# A nanobody against a gammaproteobacterial HEPN domain-containing protein

A glutamate projects from a helix of the target, a HEPN domain-containing protein from Gammaproteobacteria, and every binding loop (CDR) of the starting nanobody reaches toward it. All structures here are computed, so each effect on binding is a prediction, not a measurement.

Target sequence: MTKPSDDELKKALAKAAEMRESGVDSDFIAKSLLSLNYRFEVWQKVVDAAKHYLHSGQATHEHAVLVKALRDAEAIDSRNEEHEPPLGLS

Starting nanobody: QVQLQESGGGLVQAGGSLRLSCAASGSIYLLVRMGWYRQAPGKQRELVAHSWATGRTNYADSVKGRFTISRDNAKNTVYLQMNSLKPEDTAVYYCNARQIYPDDITYDYWGQGTQVTVSS

Here is the predicted structure of the unmutated complex.
């Protein structure tokens, strides 16, 4: 099965966001897409950090980055904990 | 945290044109909507125009046909082309952006405002 292009995904996410804002999402397609995409992006950071760690020869900095990424991803999956906005907001 | 930087305001004669710009930067996830509001001295802030990431737009009746909102999603930038300006359009114009996260958590951000003055 072919995955969507980056442009197709951006268009779908834009529409999903609009559907949630307006409350027009009776079958929860937009809710599901936004939630799954957010979760995928968080776990993608774990994958990227793991690759950097392995390619660095298991360097201490890259290990710390991997540990943080994993903790952030597990926090999202630990049931109904809302994720706060990125740190630059306070 | 999202920062909004407006530009393009100024003094113009009635019948003239101005183009406002507002660039969003910082911790951006999904800016579902960007837009412009304005506030004249002694009046409440009012909507001028919204642009959704889908391309959908909405305008206040007082500016329809004269103002055009456009958006460059790749640059997270919104524009307001203001034509046929009237003294009644004199106000501080504020950029607004709405970020949405899963679970319907939304955040609204505001720029510092840019003065538009239309002389008769």
């Amino acid at each position: 099965m072919t995955k969507p292009s980056d442009d197709e995904l951006k268009k779908a996410l834009a529409k999903a966001a609009e559907m949630r804002e307006s409350g027009v999402d009776s079958d929860f397609i937009a809710k599901s897409l936004l939630s799954l995409n957010y979760r995928f992006e968080v776990w993608q950071k774990v994958v990227d950090a793991a690759k950097h760690y392995l390619h660095s020869g298991q360097a201490t900095h890259e290990h710390a980055v991997l540990v943080k990424a994993l903790r952030d991803a597990e926090a999202i999956d630990s049931r109904n904990e809302e994720h706060e906005p990125p740190l630059g907001l306070s | 945290q999202v920062q909004l930087q407006e530009s393009g305001g100024g003094l113009v004669q009635a019948g003239g044109s101005l183009r406002l710009s507002c660039a969003a930067s910082g911790s951006i996830y999904l800016l579902v909507r960007m837009g412009w509001y304005r506030q004249a001295p002694g009046k409440q802030r009012e909507l001028v125009a919204h642009s959704w990431a889908t391309g959908r737009t909405n305008y206040a009746d007082s500016v329809k046909g004269r103002f055009t909102i456009s958006r460059d999603n790749a640059k997270n930038t919104v524009y307001l082309q203001m034509n046929s300006l009237k003294p009644e359009d004199t106000a501080v114009y504020y950029c607004n952006a709405r970020q949405i996260y899963p679970d319907d958590i939304t955040y609204d951000y505001w720029g510092q405002g840019t003065q538009v003055t239309v002389s008769s």

Numbering runs sequentially along each chain. The glutamate is target Glu21, near Glu18, Arg20 and a nonpolar surface that includes Ala17, Leu34 and Tyr38. Every substitution is made in the binder, on the best design so far, called the template.

## Trial 1: R33K+T54K+P102W

Binder Arg33 forms a salt bridge with target Glu21, Thr54 hydrogen-bonds to target Glu18, and Pro102 rests on target Leu34, Ser35 and Tyr38. Computed binding goes down sharply. No reliable pose emerges, so the cause cannot be traced.

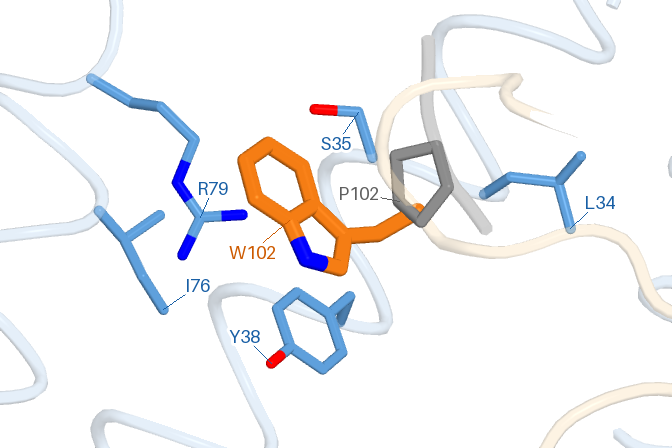
P102W near target Leu34, Ser35 and Tyr38, with the old side chain gray, the new one orange and the target's residues blue. These views use one predicted model apiece and draw its polar contacts as dashes; the discussion ignores those that don't recur across predictions.

## Trial 2: T54I+R98Q+Y109L

Binder Thr54 hydrogen-bonds to target Glu18, Arg98 pairs with target Glu21, and Tyr109 has no lasting contact. The variant is a poorer predicted binder, with an uncertain pose. Removing partners of both glutamates is a plausible cause.

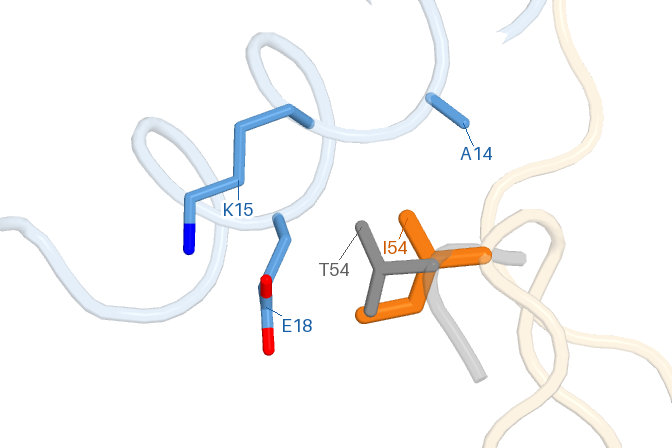
T54I beside target Ala14, Lys15 and Glu18.

## Trial 3: W52F

Binder Trp52 lies against target Glu18 and hydrogen-bonds to Glu21. Computed binding holds about level, and the template stays. Phenylalanine lacks the indole NH and only grazes the glutamates, but new contacts, including binder Leu30 with target Leu13, may compensate.

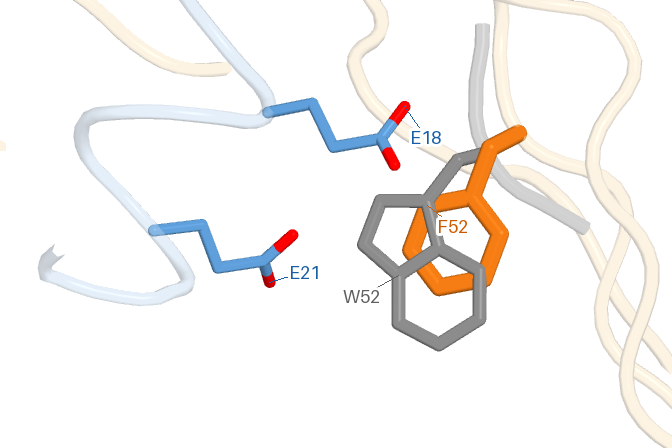
W52F beside target Glu18 and Glu21.

## Trial 4: R56E

Binder Arg56 forms a salt bridge with target Glu18. The modelled interaction gets weaker. There is no dependable pose, but the charge reversal probably turns attraction into repulsion.

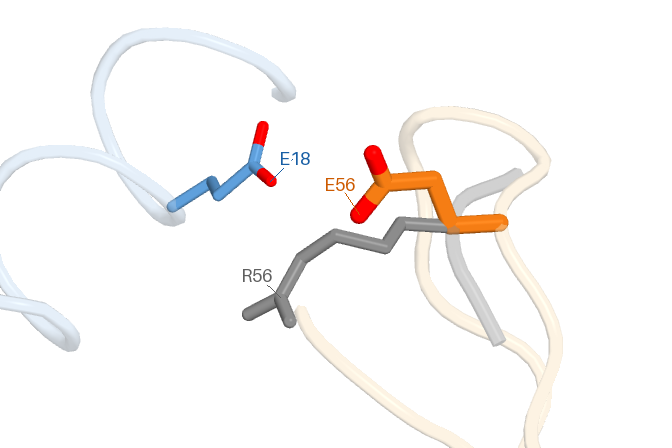
R56E beside target Glu18.

## Trial 5: V32K+Y101N+P102I

Binder Val32 touches target Ala17, while Tyr101 and Pro102 both meet target Tyr38. This is a poorer predicted binder, and its placement is unresolved. Polar side chains may suit these nonpolar contacts badly, though no substitution is isolated.

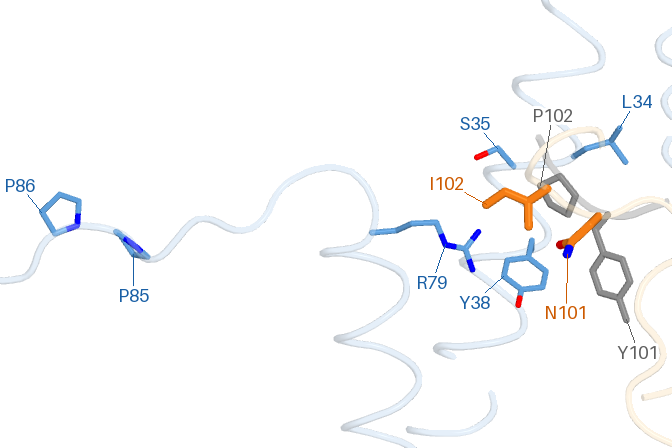
Y101N+P102I near target Leu34, Ser35 and Tyr38.

## Trial 6: Y29K+L30N+Y107V

Binder Tyr29 leans on target Tyr38 and Leu30 on target Ala17, while Tyr107 brushes target Pro85. Computed binding goes down. With no clear pose, lost hydrophobic packing in CDR1 is only a tentative explanation.

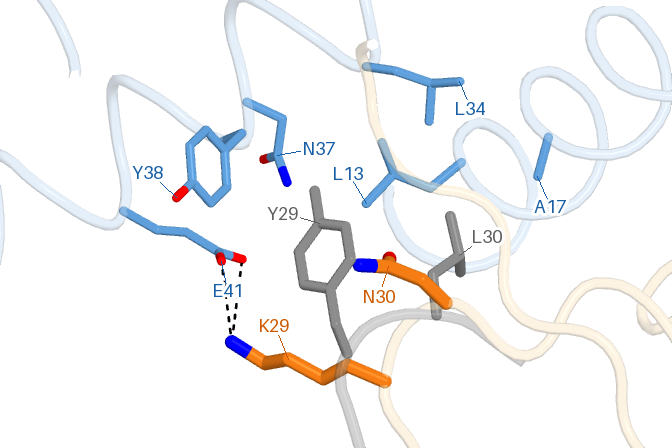
Y29K+L30N near target Leu13, Ala17 and Tyr38.

## Trial 7: Y29F

Binder Tyr29, which rests against target Tyr38, loses its hydroxyl. The modelled interaction is essentially unchanged, and the starting design remains the template. Phe29 contacts target Tyr38 and Leu89, suggesting that the hydroxyl is dispensable here.

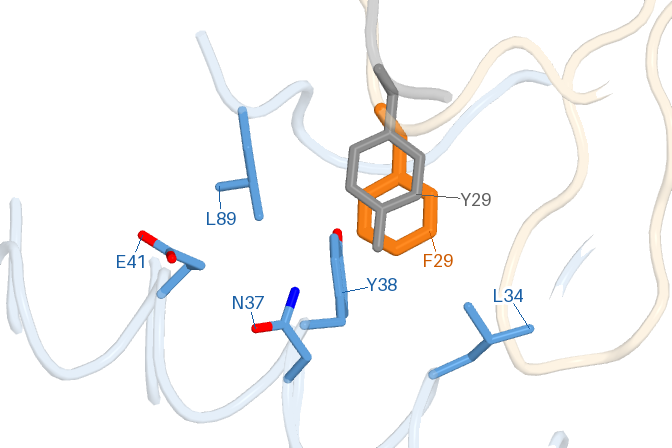
Y29F near target Asn37, Tyr38 and Leu89.

## Trial 8: I100M

Binder Ile100, in CDR3, sits on target Ala17 and Arg20. Computed binding goes up, and the variant becomes the template. Met100 keeps those contacts and adds target Glu21, perhaps because a longer, unbranched chain follows the helix surface more closely.

Elsewhere, binder Tyr29 gains hydrogen bonds to target Asn37 and the Tyr38 backbone, and binder Leu30 moves from target Ala17 to Leu13. The binder also loses its Arg33 salt bridge and the packing of Trp52 against target Glu18.

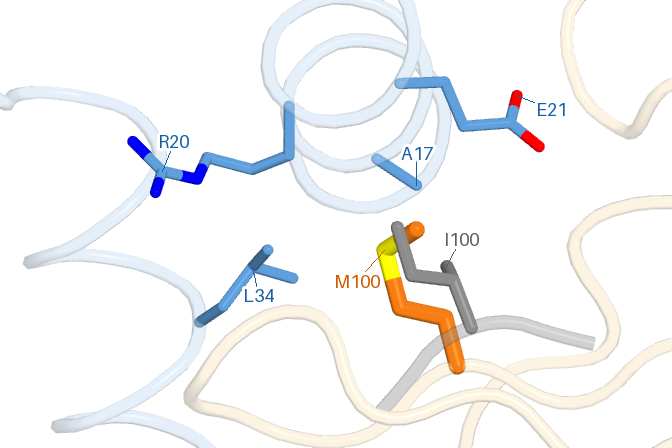
I100M beside target Ala17, Arg20 and Glu21.

## Trial 9: Y29W+V32T+P102T

Binder Tyr29 now hydrogen-bonds to target Asn37 and the backbone of Leu34 and Tyr38. Binder Val32 touches target Ala17, and Pro102 meets target Ser35 and Tyr38. The modelled interaction gets stronger, and all three substitutions enter the template.

The pose shifts, placing Trp29 against target Lys10, where a broad indole can cover the lysine's aliphatic stem. Thr32 retains target Ala17 and Thr102 retains target Tyr38. Binder Arg33 and Trp52 recover their lost contacts, although Ala53 leaves target Ala14. The gain may reflect this overall reseating and cannot be assigned to one substitution.

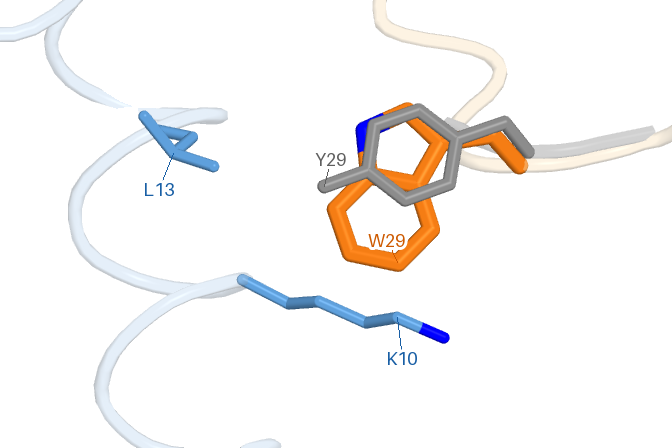
Y29W near target Lys10 and Leu13, with the old binder laid onto the new pose.

## Trial 10: I105Y

Binder Ile105 contacts target Tyr38. Computed binding stays about the same, so the template keeps isoleucine. Tyr105 reaches target Pro85 as well as Tyr38, but the extra contact apparently adds little.

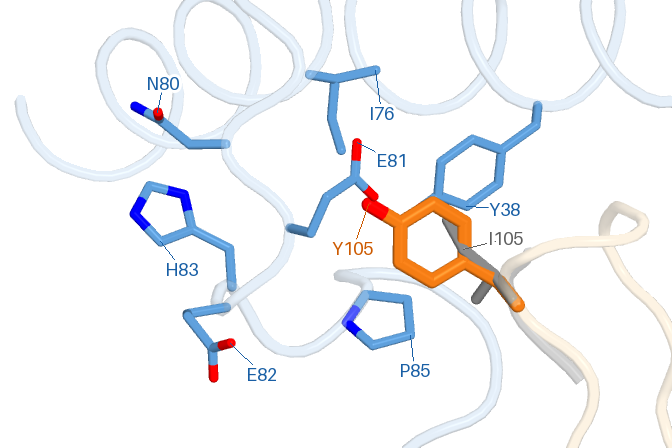
I105Y near target Tyr38 and Pro85.

## Trial 11: S27V+T102N+I105M

Binder Ser27 has no persistent contact, while Thr102 and Ile105 lie against target Tyr38. The result is a much poorer predicted binder. Val27 remains unengaged and Met105 keeps the contact, but Asn102 only skims target Leu34 and Tyr38. Looser packing there may contribute, along with loss of the binder's Arg33 salt bridge.

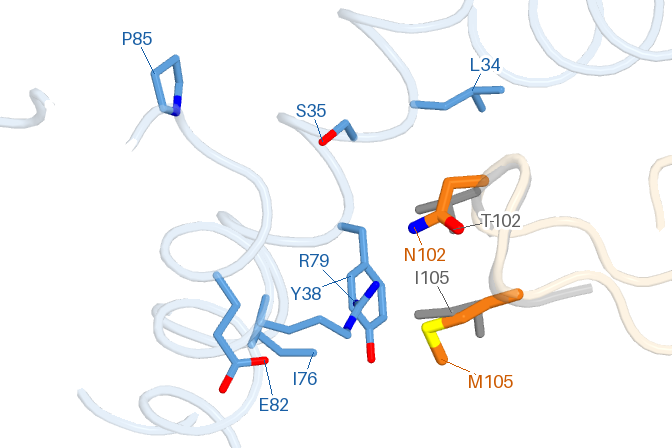
T102N+I105M near target Leu34, Ser35 and Tyr38.

## Trial 12: W29M+T32Q+R33Y

Binder Trp29 covers target Lys10, Thr32 touches target Ala17, and Arg33 pairs with target Glu21. The modelled interaction gets far weaker. Met29 moves to target Glu41, Gln32 keeps its contact, and Tyr33 finds no steady partner. Target Glu21 loses both that salt bridge and its hydrogen bond from binder Trp52, which probably explains part of the drop.

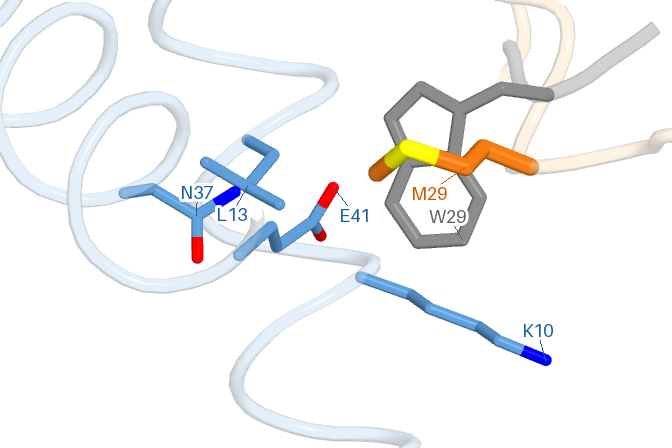
W29M near target Lys10, Leu13 and Glu41.

## Trial 13: W29Y+M100Y+T102S

Binder Trp29 lies on target Lys10, Met100 spans target Ala17, Arg20 and Glu21, and Thr102 meets target Tyr38. Computed binding goes down. Both tyrosines keep the old contacts, and Tyr29 adds a hydrogen bond to target Asp6. However, Ser102 disengages and binder Trp52 stops hydrogen-bonding to target Glu21, losses that may outweigh the gains.

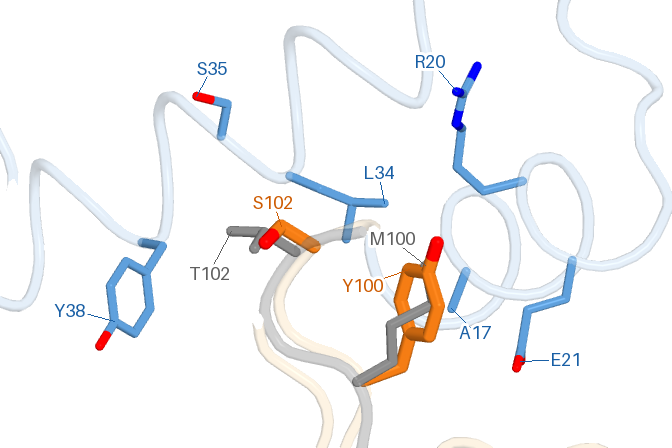
M100Y+T102S near target Arg20, Glu21, Leu34 and Tyr38.

## Trial 14: T54P+R56A+T102S

Binder Thr54 and Arg56 hold target Glu18 by a hydrogen bond and a salt bridge, while Thr102 touches target Tyr38. The variant is a far poorer predicted binder, with no trustworthy pose. Proline and alanine cannot supply those polar bonds, and proline may also distort CDR2.

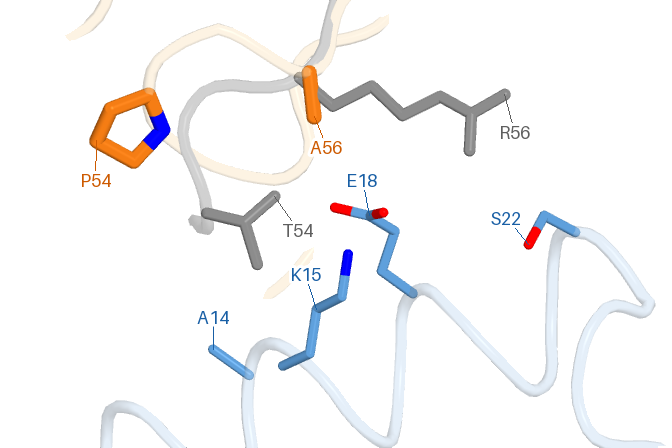
T54P+R56A near target Ala14, Lys15, Glu18 and Ser22, with the variant laid onto the earlier design's pose.

## Trial 15: L30G+R56F+D103S

Binder Leu30 contacts target Leu13, while Arg56 and Asp103 form salt bridges with target Glu18 and Arg20, respectively. Computed binding falls steeply. The pose is unresolved, but losing charge pairing and a hydrophobic contact together is a likely cause.

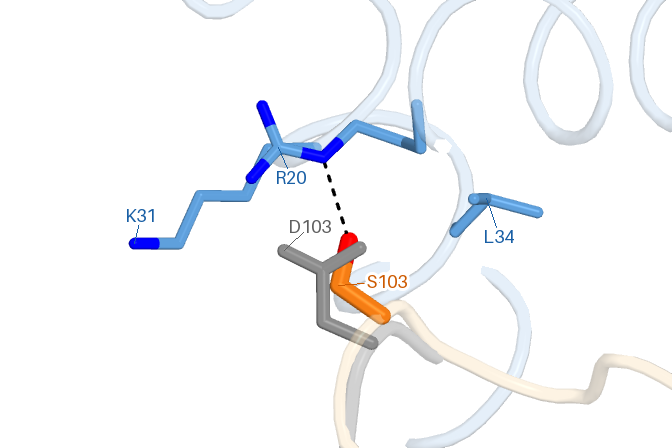
D103S near target Arg20, Lys31 and Leu34.

## Trial 16: Y107E

Binder Tyr107, in CDR3, hydrogen-bonds to the backbone of target His83 and rests on Pro85. The modelled interaction gets stronger, and Glu107 joins the template. It makes no lasting target contact, while binder Arg56 gains a hydrogen bond to target Ser22. The local contacts do not explain the improvement.

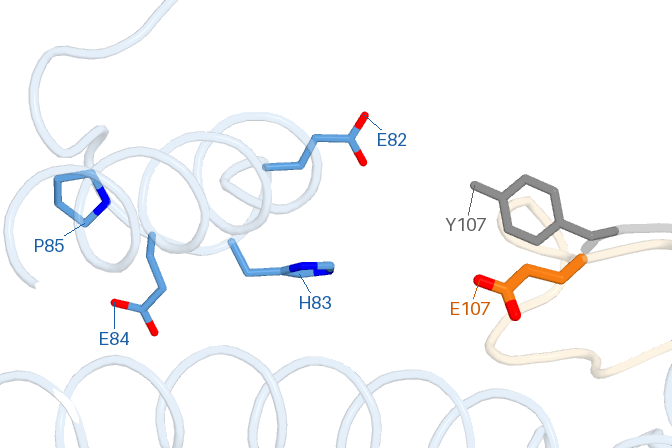
Y107E near target Glu82, His83, Glu84 and Pro85.

## Trial 17: R98W+T102S+D103F

Binder Arg98 pairs with target Glu21, Asp103 pairs with target Arg20, and Thr102 touches target Tyr38. The modelled interaction gets much weaker. Trp98 hardly reaches the glutamate, Ser102 keeps its contact, and Phe103 lies across target Arg20, Lys31 and Leu34. The added aromatic packing seems unable to replace the salt bridges.

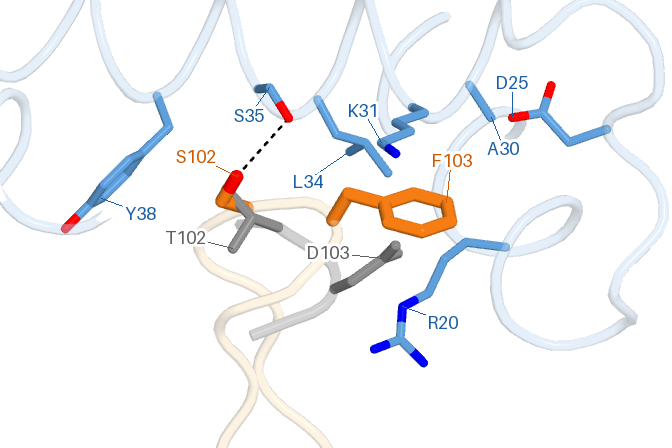
T102S+D103F near target Arg20, Lys31, Leu34 and Tyr38.

## The design with Y29W+V32T+I100M+P102T+Y107E

The best design is the template from trial 16. It is a far better predicted binder than the start, although its interface is modelled with only moderate confidence.

Final nanobody: QVQLQESGGGLVQAGGSLRLSCAASGSIWLLTRMGWYRQAPGKQRELVAHSWATGRTNYADSVKGRFTISRDNAKNTVYLQMNSLKPEDTAVYYCNARQMYTDDITEDYWGQGTQVTVSS

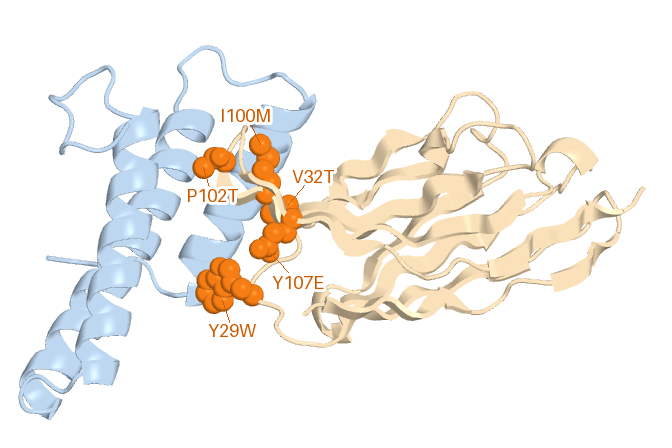
The whole final complex, with the target pale blue, the binder pale orange and side chains that differ from the start as orange spheres.

## What this target wants from a binder

The predictions favor complementary partners for the target's charged helical face. Binder Arg33, Arg98 and Trp52 surround target Glu21, binder Thr54 and Arg56 engage target Glu18, and binder Asp103 pairs with target Arg20. Position 52 also tolerates phenylalanine.

Around these, the models favor a flexible methionine at binder position 100, over target Ala17, Arg20 and Glu21. Binder Trp29, Thr32 and Thr102 are favored as a set. Binder Leu30 covers target Leu13, while Tyr101, Thr102 and either isoleucine or tyrosine at 105 gather around target Tyr38.

The predictions argue against an acidic residue at binder position 56. They also disfavor trading the charged partners for neutral side chains, or placing serine or asparagine at 102, though that evidence comes only from combined substitutions. Extra contact near target Pro85 appears unnecessary: at binder position 107, an unengaged glutamate is favored over a tyrosine that touches the target.